Designing a minibinder against tRNA-intron lyase

The target is tRNA-intron lyase from Pentapetalae.

Target sequence: MAPRWKGKDAKSKKEAEAEALKEPMSKIISQLQSSLVQSNTCGFLSDNCVHLAVQAEQLDLLDKACFGRPVRIVDKDMYWFQLTVEEAFYLSYSLKCLKINDGADTGPLNDEELWCCFKSKKETFPYFYKAYSHLRMKNWVVRSRSQYGVDFIVYRHHPAWVHSEYGVLVLSHDNDGELNGRLRV

Starting binder sequence: MKIIKKSEPEARELYRRALDSPDRYSYTSDNGVLVIAFYDKDYAYLVFVHPDGRMEALAAPLN

In silico complex, binder last:
């Protein structure tokens, strides 16, 4: 039998299939939603990112669902954690499991206030969020990787188990009003 | 967990304290923001030093 693959994808594909059968991404995200809602978790906008303090269980779920990154482990019970504005808005708006403050005394921002706030912090936010949310709703794992010459890299599951499938370039409407984003990794 | 956002004067004082903390952890973000994590017995802190010199800080109570 001649090999169908000359590269790295054959082994990674087997691993991806095994992991997907054990714990689908949709189940992991549902568990994350429940945990964040139960703890009434709140994030704060700083450094054009959203920061939150999470417990060890939530850290594990965020990592498994591939949202954000840890900043620092403080002790067994508390971790500083960072989300991009796209990740934070998705968790707040689409998954309804995260409240976000900007430092004002009035409490968490509503959806419209949050949108306007993120847009003011990141001019490209509307275009990036549109791409991010569409990919997430199609069950892609989405990672920000501007250092690789693309805006996002997408995976079928956790990057530790699978190779990336595509690189994504987000084109603004200012580029003649057409959307042309799509690249391979 | 209740996070407290500090005023800019408070963030500048926390920056000064962070420089004296032997357990501090720091890195520079992609935006050029210096991020410093440190703690005392009551709180964990994040300090953000922006390239233009503006400072922000967050505090979270420890158990």

All structures and binding outcomes here come from computation, and none has been measured.

Trial 1 tests F48->I, and this form of the binder is predicted to grip the target less tightly than the starting design. On the binder's fourth-from-start contact-bearing stretch, strand 3, F48 lies against the target's S46, D47 and H51, whereas isoleucine reaches only H51. The binder's H50 and R54 pick up contacts with D47, but its V33 loses that residue and its E56 loses a hydrogen bond to S46. A broad aromatic ring seems to cover this patch better than a compact, branched side chain.

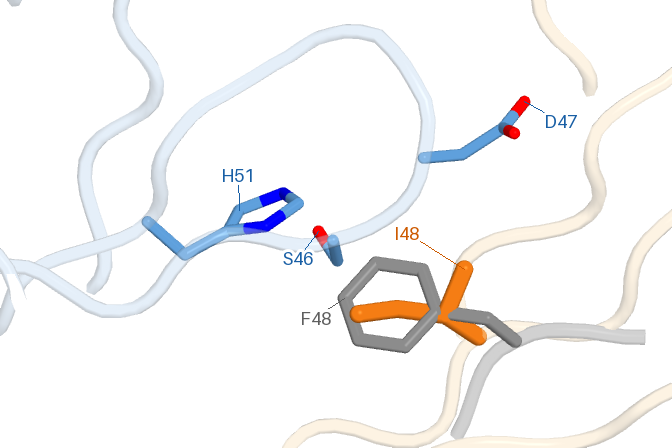
F48->I beside the target's S46, D47 and H51, with the old side chain in gray, the new one in orange and target residues in blue. Each close-up shows one of several predicted models, with close polar atoms joined by dashes; the text goes by what most predictions agree on, which may be fewer bonds.

Trial 2 makes A44->E, and predicted affinity is far lower than for the starting design. The binder's A44, on strand 3, rests against the target's V74 and W80. With glutamate, the complex cannot be modelled reliably, so there are no new contacts to interpret. A plausible cause is the cost of placing a charge against nonpolar side chains.

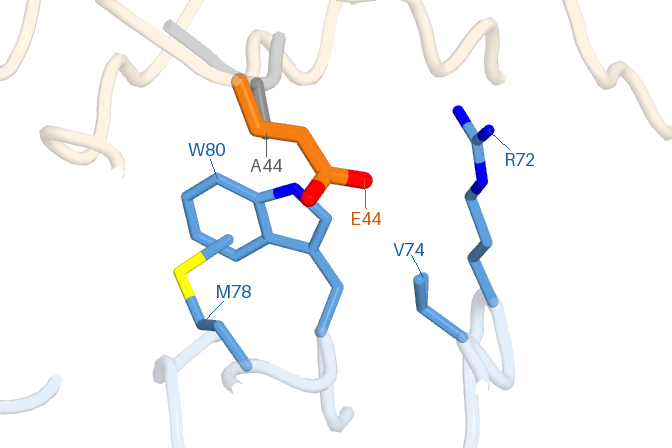
A44->E with the target's R72, V74, M78 and W80.

In trial 3, I3->K makes predicted binding weaker. I3 sits in the loop at the binder's N-terminus and touches the target's F44, L52 and A53. The lysine variant has no dependable placement on the target, but these three hydrophobic neighbours would offer little to a charged amine.

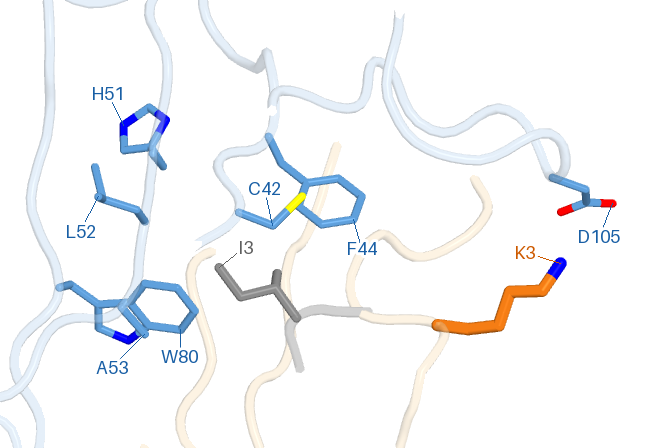
I3->K, laid onto the earlier design's pose, with the target's F44, L52, A53 and W80.

Trial 4 introduces A59->Y, and the variant is expected to associate less readily than the best design so far. At this position on the binder's strand 4, alanine and tyrosine alike only graze the target's W80. The binder's A44 gains a contact with M78, while its A60 loses W80 and its E56 loses the hydrogen bond to S46. The ring may unsettle nearby contacts without adding a useful one of its own.

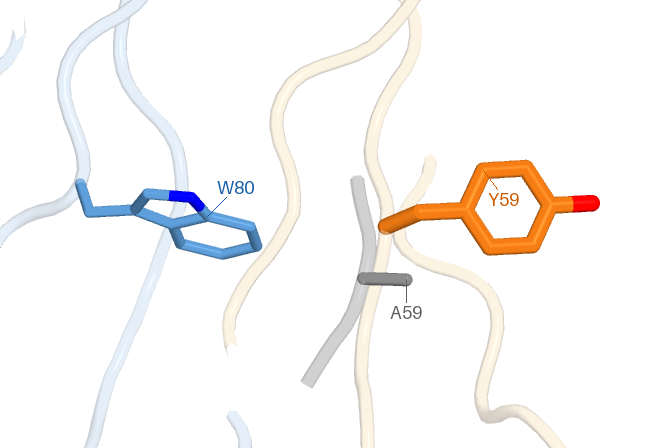
A59->Y near the target's W80.

Trial 5 tries A60->P, which is predicted to bind more loosely. The binder's A60, also on strand 4, lies against the target's W80. The proline variant yields no trustworthy model of the complex. Proline lacks a backbone NH and restricts the chain's geometry, so it may distort the strand that presents this contact.

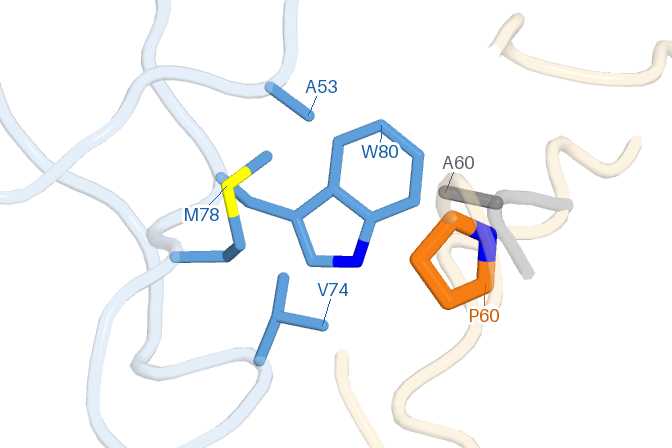
A60->P with the target's A53, V74, M78 and W80.

Trial 6 gives the binder V33->A, and it is predicted to bind the target far better. V33, on the binder's strand 2, presses against the target's loop residue D47, which alanine only brushes. The binder's N31 and E56 now form hydrogen bonds to the backbone of D47, and its H50 settles against that residue, although its Y27 loses a hydrogen bond to the target's Q82. Trimming a nonpolar side chain beside the aspartate probably makes room for more suitable polar partners. The mutation is carried forward in the best design so far.

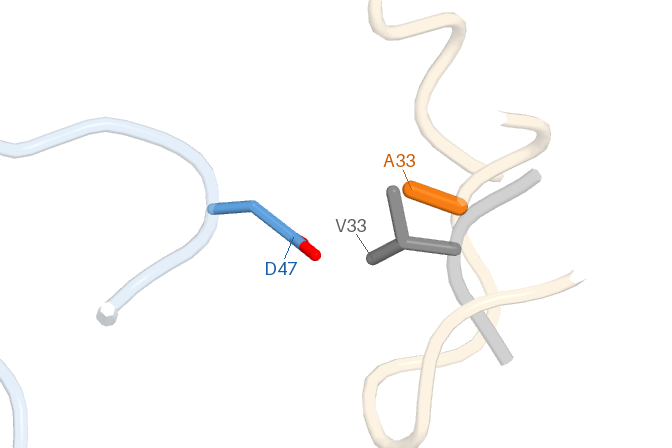
V33->A next to the target's D47.

Trial 7 adds A44->M, and this form is predicted to grip more tightly than the best design so far. Where alanine touches the target's V74 and W80, methionine reaches A53, I73, M78, Y79 and W80. The binder also gains a hydrogen bond from N31 to D47, another from the backbone of Y45 to W80, and a contact between L62 and M78. Its K5 loses the target's L45 and G103, and its A37 loses R72. A long, flexible, nonpolar side chain appears to fill a hydrophobic space that alanine leaves mostly empty. M44 is kept alongside A33.

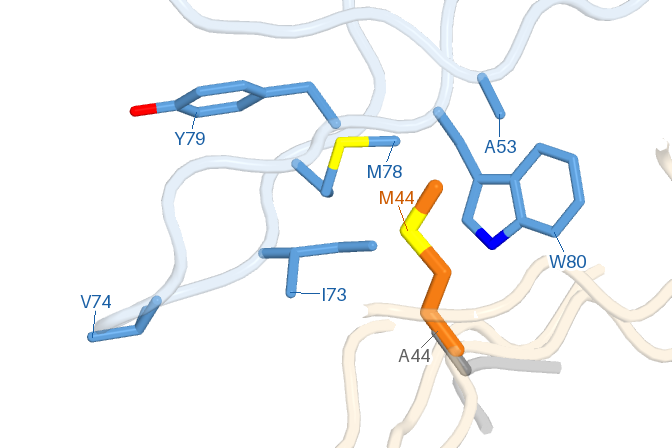
A44->M among the target's A53, I73, V74, M78, Y79 and W80.

Trial 8 makes M44->Q, and predicted affinity falls below that of the best design so far. Of methionine's partners on the target, glutamine retains only W80, though the binder's Y27 regains its hydrogen bond to Q82. The two side chains are similar in length, which suggests that nonpolar character matters here as well as reach.

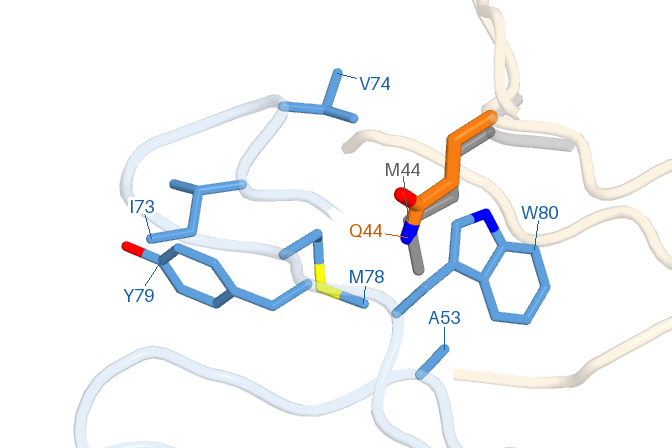
M44->Q among the target's A53, I73, V74, M78, Y79 and W80.

In trial 9, I3->V leaves predicted binding about the same. In the best design so far, the binder's I3 touches the target's F44, L52, A53 and W80, and the shorter valine keeps F44 and W80. Taken with the lysine result, this suggests that the position favors a hydrophobic residue but allows some latitude in size. I3 stays.

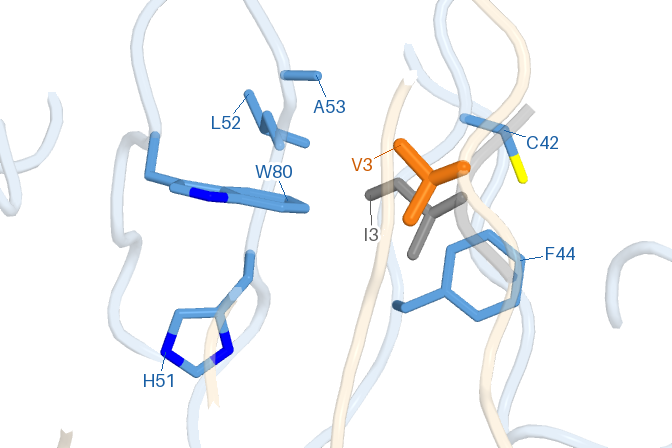
I3->V with the target's F44, L52, A53 and W80.

Trial 10 introduces Y45->F, and the variant is expected to associate about as readily as the best design so far. This residue on the binder's strand 3 hydrogen bonds to the target's W80 through its backbone, so the bond survives removal of the hydroxyl. The binder's Y27 again reaches the target's Q82, with no evident benefit. Y45 is retained.

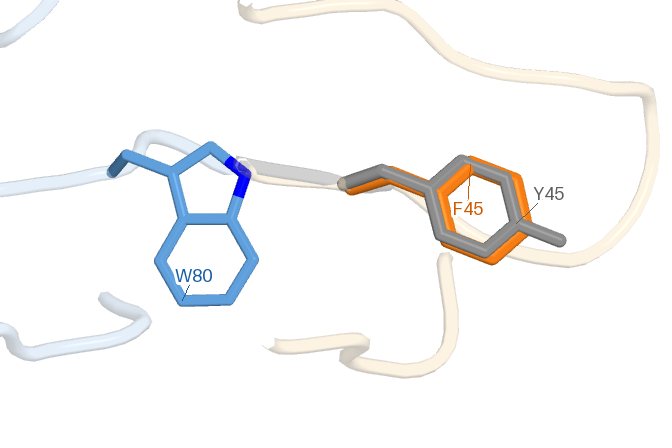
Y45->F beside the target's W80.

Trial 11 tries K5->E, whose predicted binding is hard to distinguish from that of the best design so far. In the binder's N-terminal loop, either residue leans on the target's F44, presumably through the carbon portion of its side chain. The binder's D23 and A37 gain contacts with the target's R72, while its I3 loses A53. The sign of the charge seems unimportant here, and K5 remains.

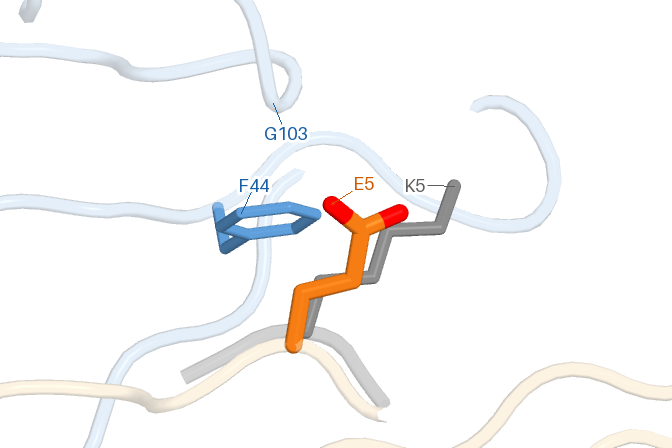
K5->E with the target's F44 and G103.

Trial 12 gives the binder L58->K, and it is predicted to bind the target less well. From the binder's strand 4, L58 nestles against the target's F44, H51 and W80. Lysine keeps F44 and adds a hydrogen bond to S46, but gives up the other two rings. The new polar contact apparently cannot repay the lost packing.

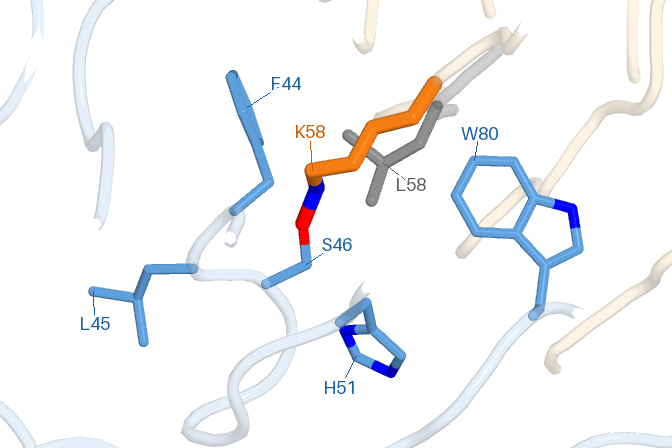
L58->K with the target's F44, S46, H51 and W80.

Trial 13 tests L46->V, and this form is predicted to grip far less tightly. L46, on the binder's strand 3, contacts the target's H51 and W80. The valine variant cannot be positioned on the target with confidence. Valine is still hydrophobic, but it is shorter and branches closer to the backbone, so it may fall short of both rings.

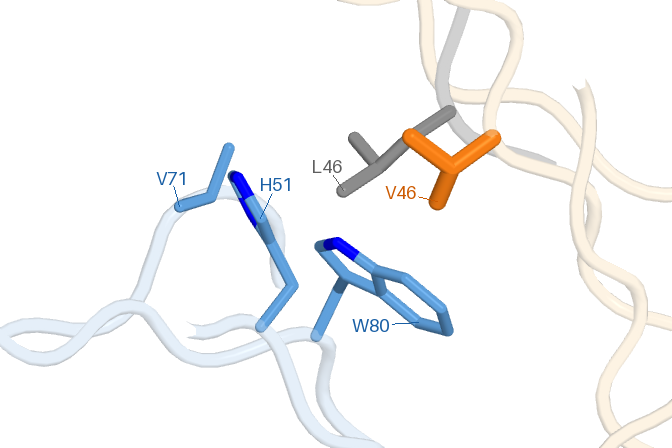
L46->V with the target's H51, V71 and W80.

Trial 14 makes E56->D, and predicted affinity is similar to that of the best design so far. On the binder's strand 4, E56 hydrogen bonds to the target's S46, which the shorter aspartate scarcely reaches. That bond therefore seems to contribute little on its own. E56 is left in place.

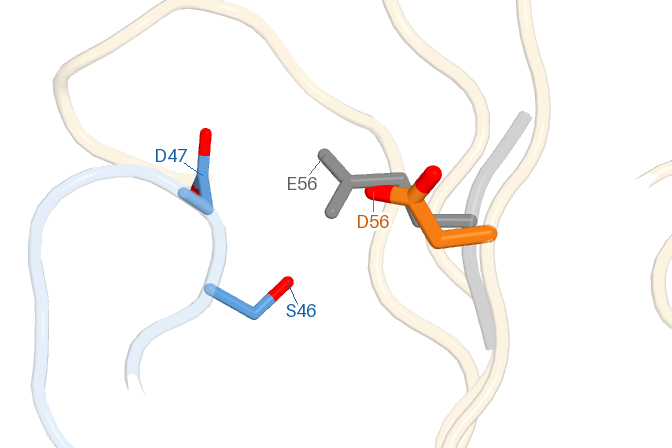
E56->D near the target's S46 and D47.

In trial 15, M44->D makes predicted binding weaker. Aspartate forms a salt bridge with the target's R72, touches V74 and hydrogen bonds to W80, but loses methionine's contacts with A53, I73, M78 and Y79. The binder's K5 and A37 recover their earlier contacts, while its N31 and Y45 each lose a hydrogen bond and its L46 loses the target's H51. Even with a salt bridge, a charged residue seems a poor substitute for nonpolar packing here.

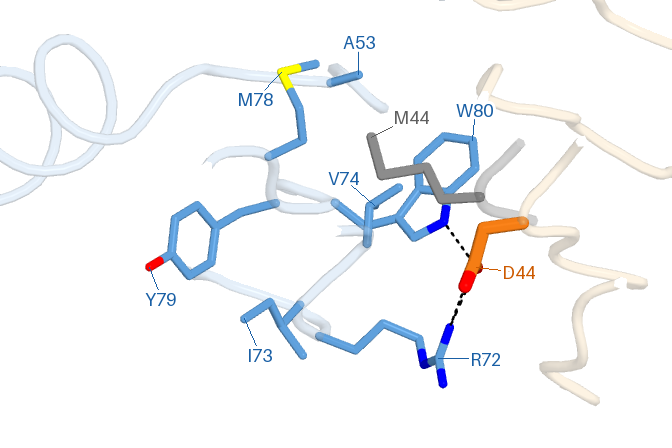
M44->D with the target's A53, R72, I73, V74, M78, Y79 and W80.

The best design overall is V33->A/A44->M, which has a confidently modelled interface and is predicted to bind far better than the starting design.

Final binder sequence: MKIIKKSEPEARELYRRALDSPDRYSYTSDNGALVIAFYDKDYMYLVFVHPDGRMEALAAPLN

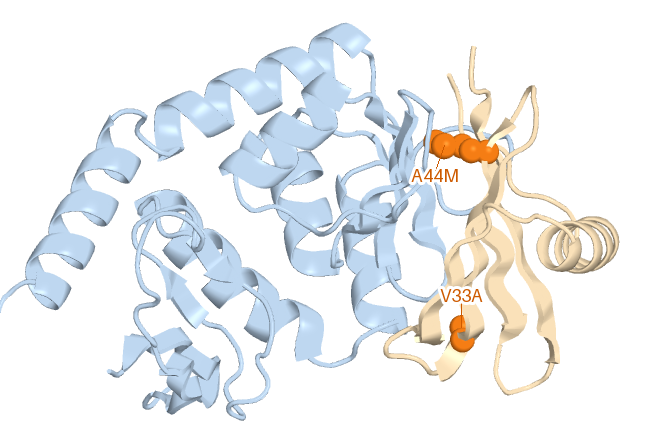
The whole final complex, with the target in pale blue, the binder in pale orange and the side chains changed by V33->A/A44->M as orange spheres.

The predictions favor a binder that covers the target's strand surface around W80, F44 and H51 with well-fitted nonpolar side chains. On the binder, that means methionine at 44 to reach toward the target's I73, M78 and Y79, leucine at 46 and 58, phenylalanine at 48, and isoleucine or valine at 3. Beside the target's D47, they favor a small alanine at binder position 33, with polar neighbours such as S29 and N31 supplying hydrogen bonds. Binder positions 5, 45 and 56 tolerate the substitutions tried. The predictions disfavor polar or charged residues at 44, lysine at 3 or 58, smaller branched side chains at 46 or 48, a bulky tyrosine at 59 and proline at 60.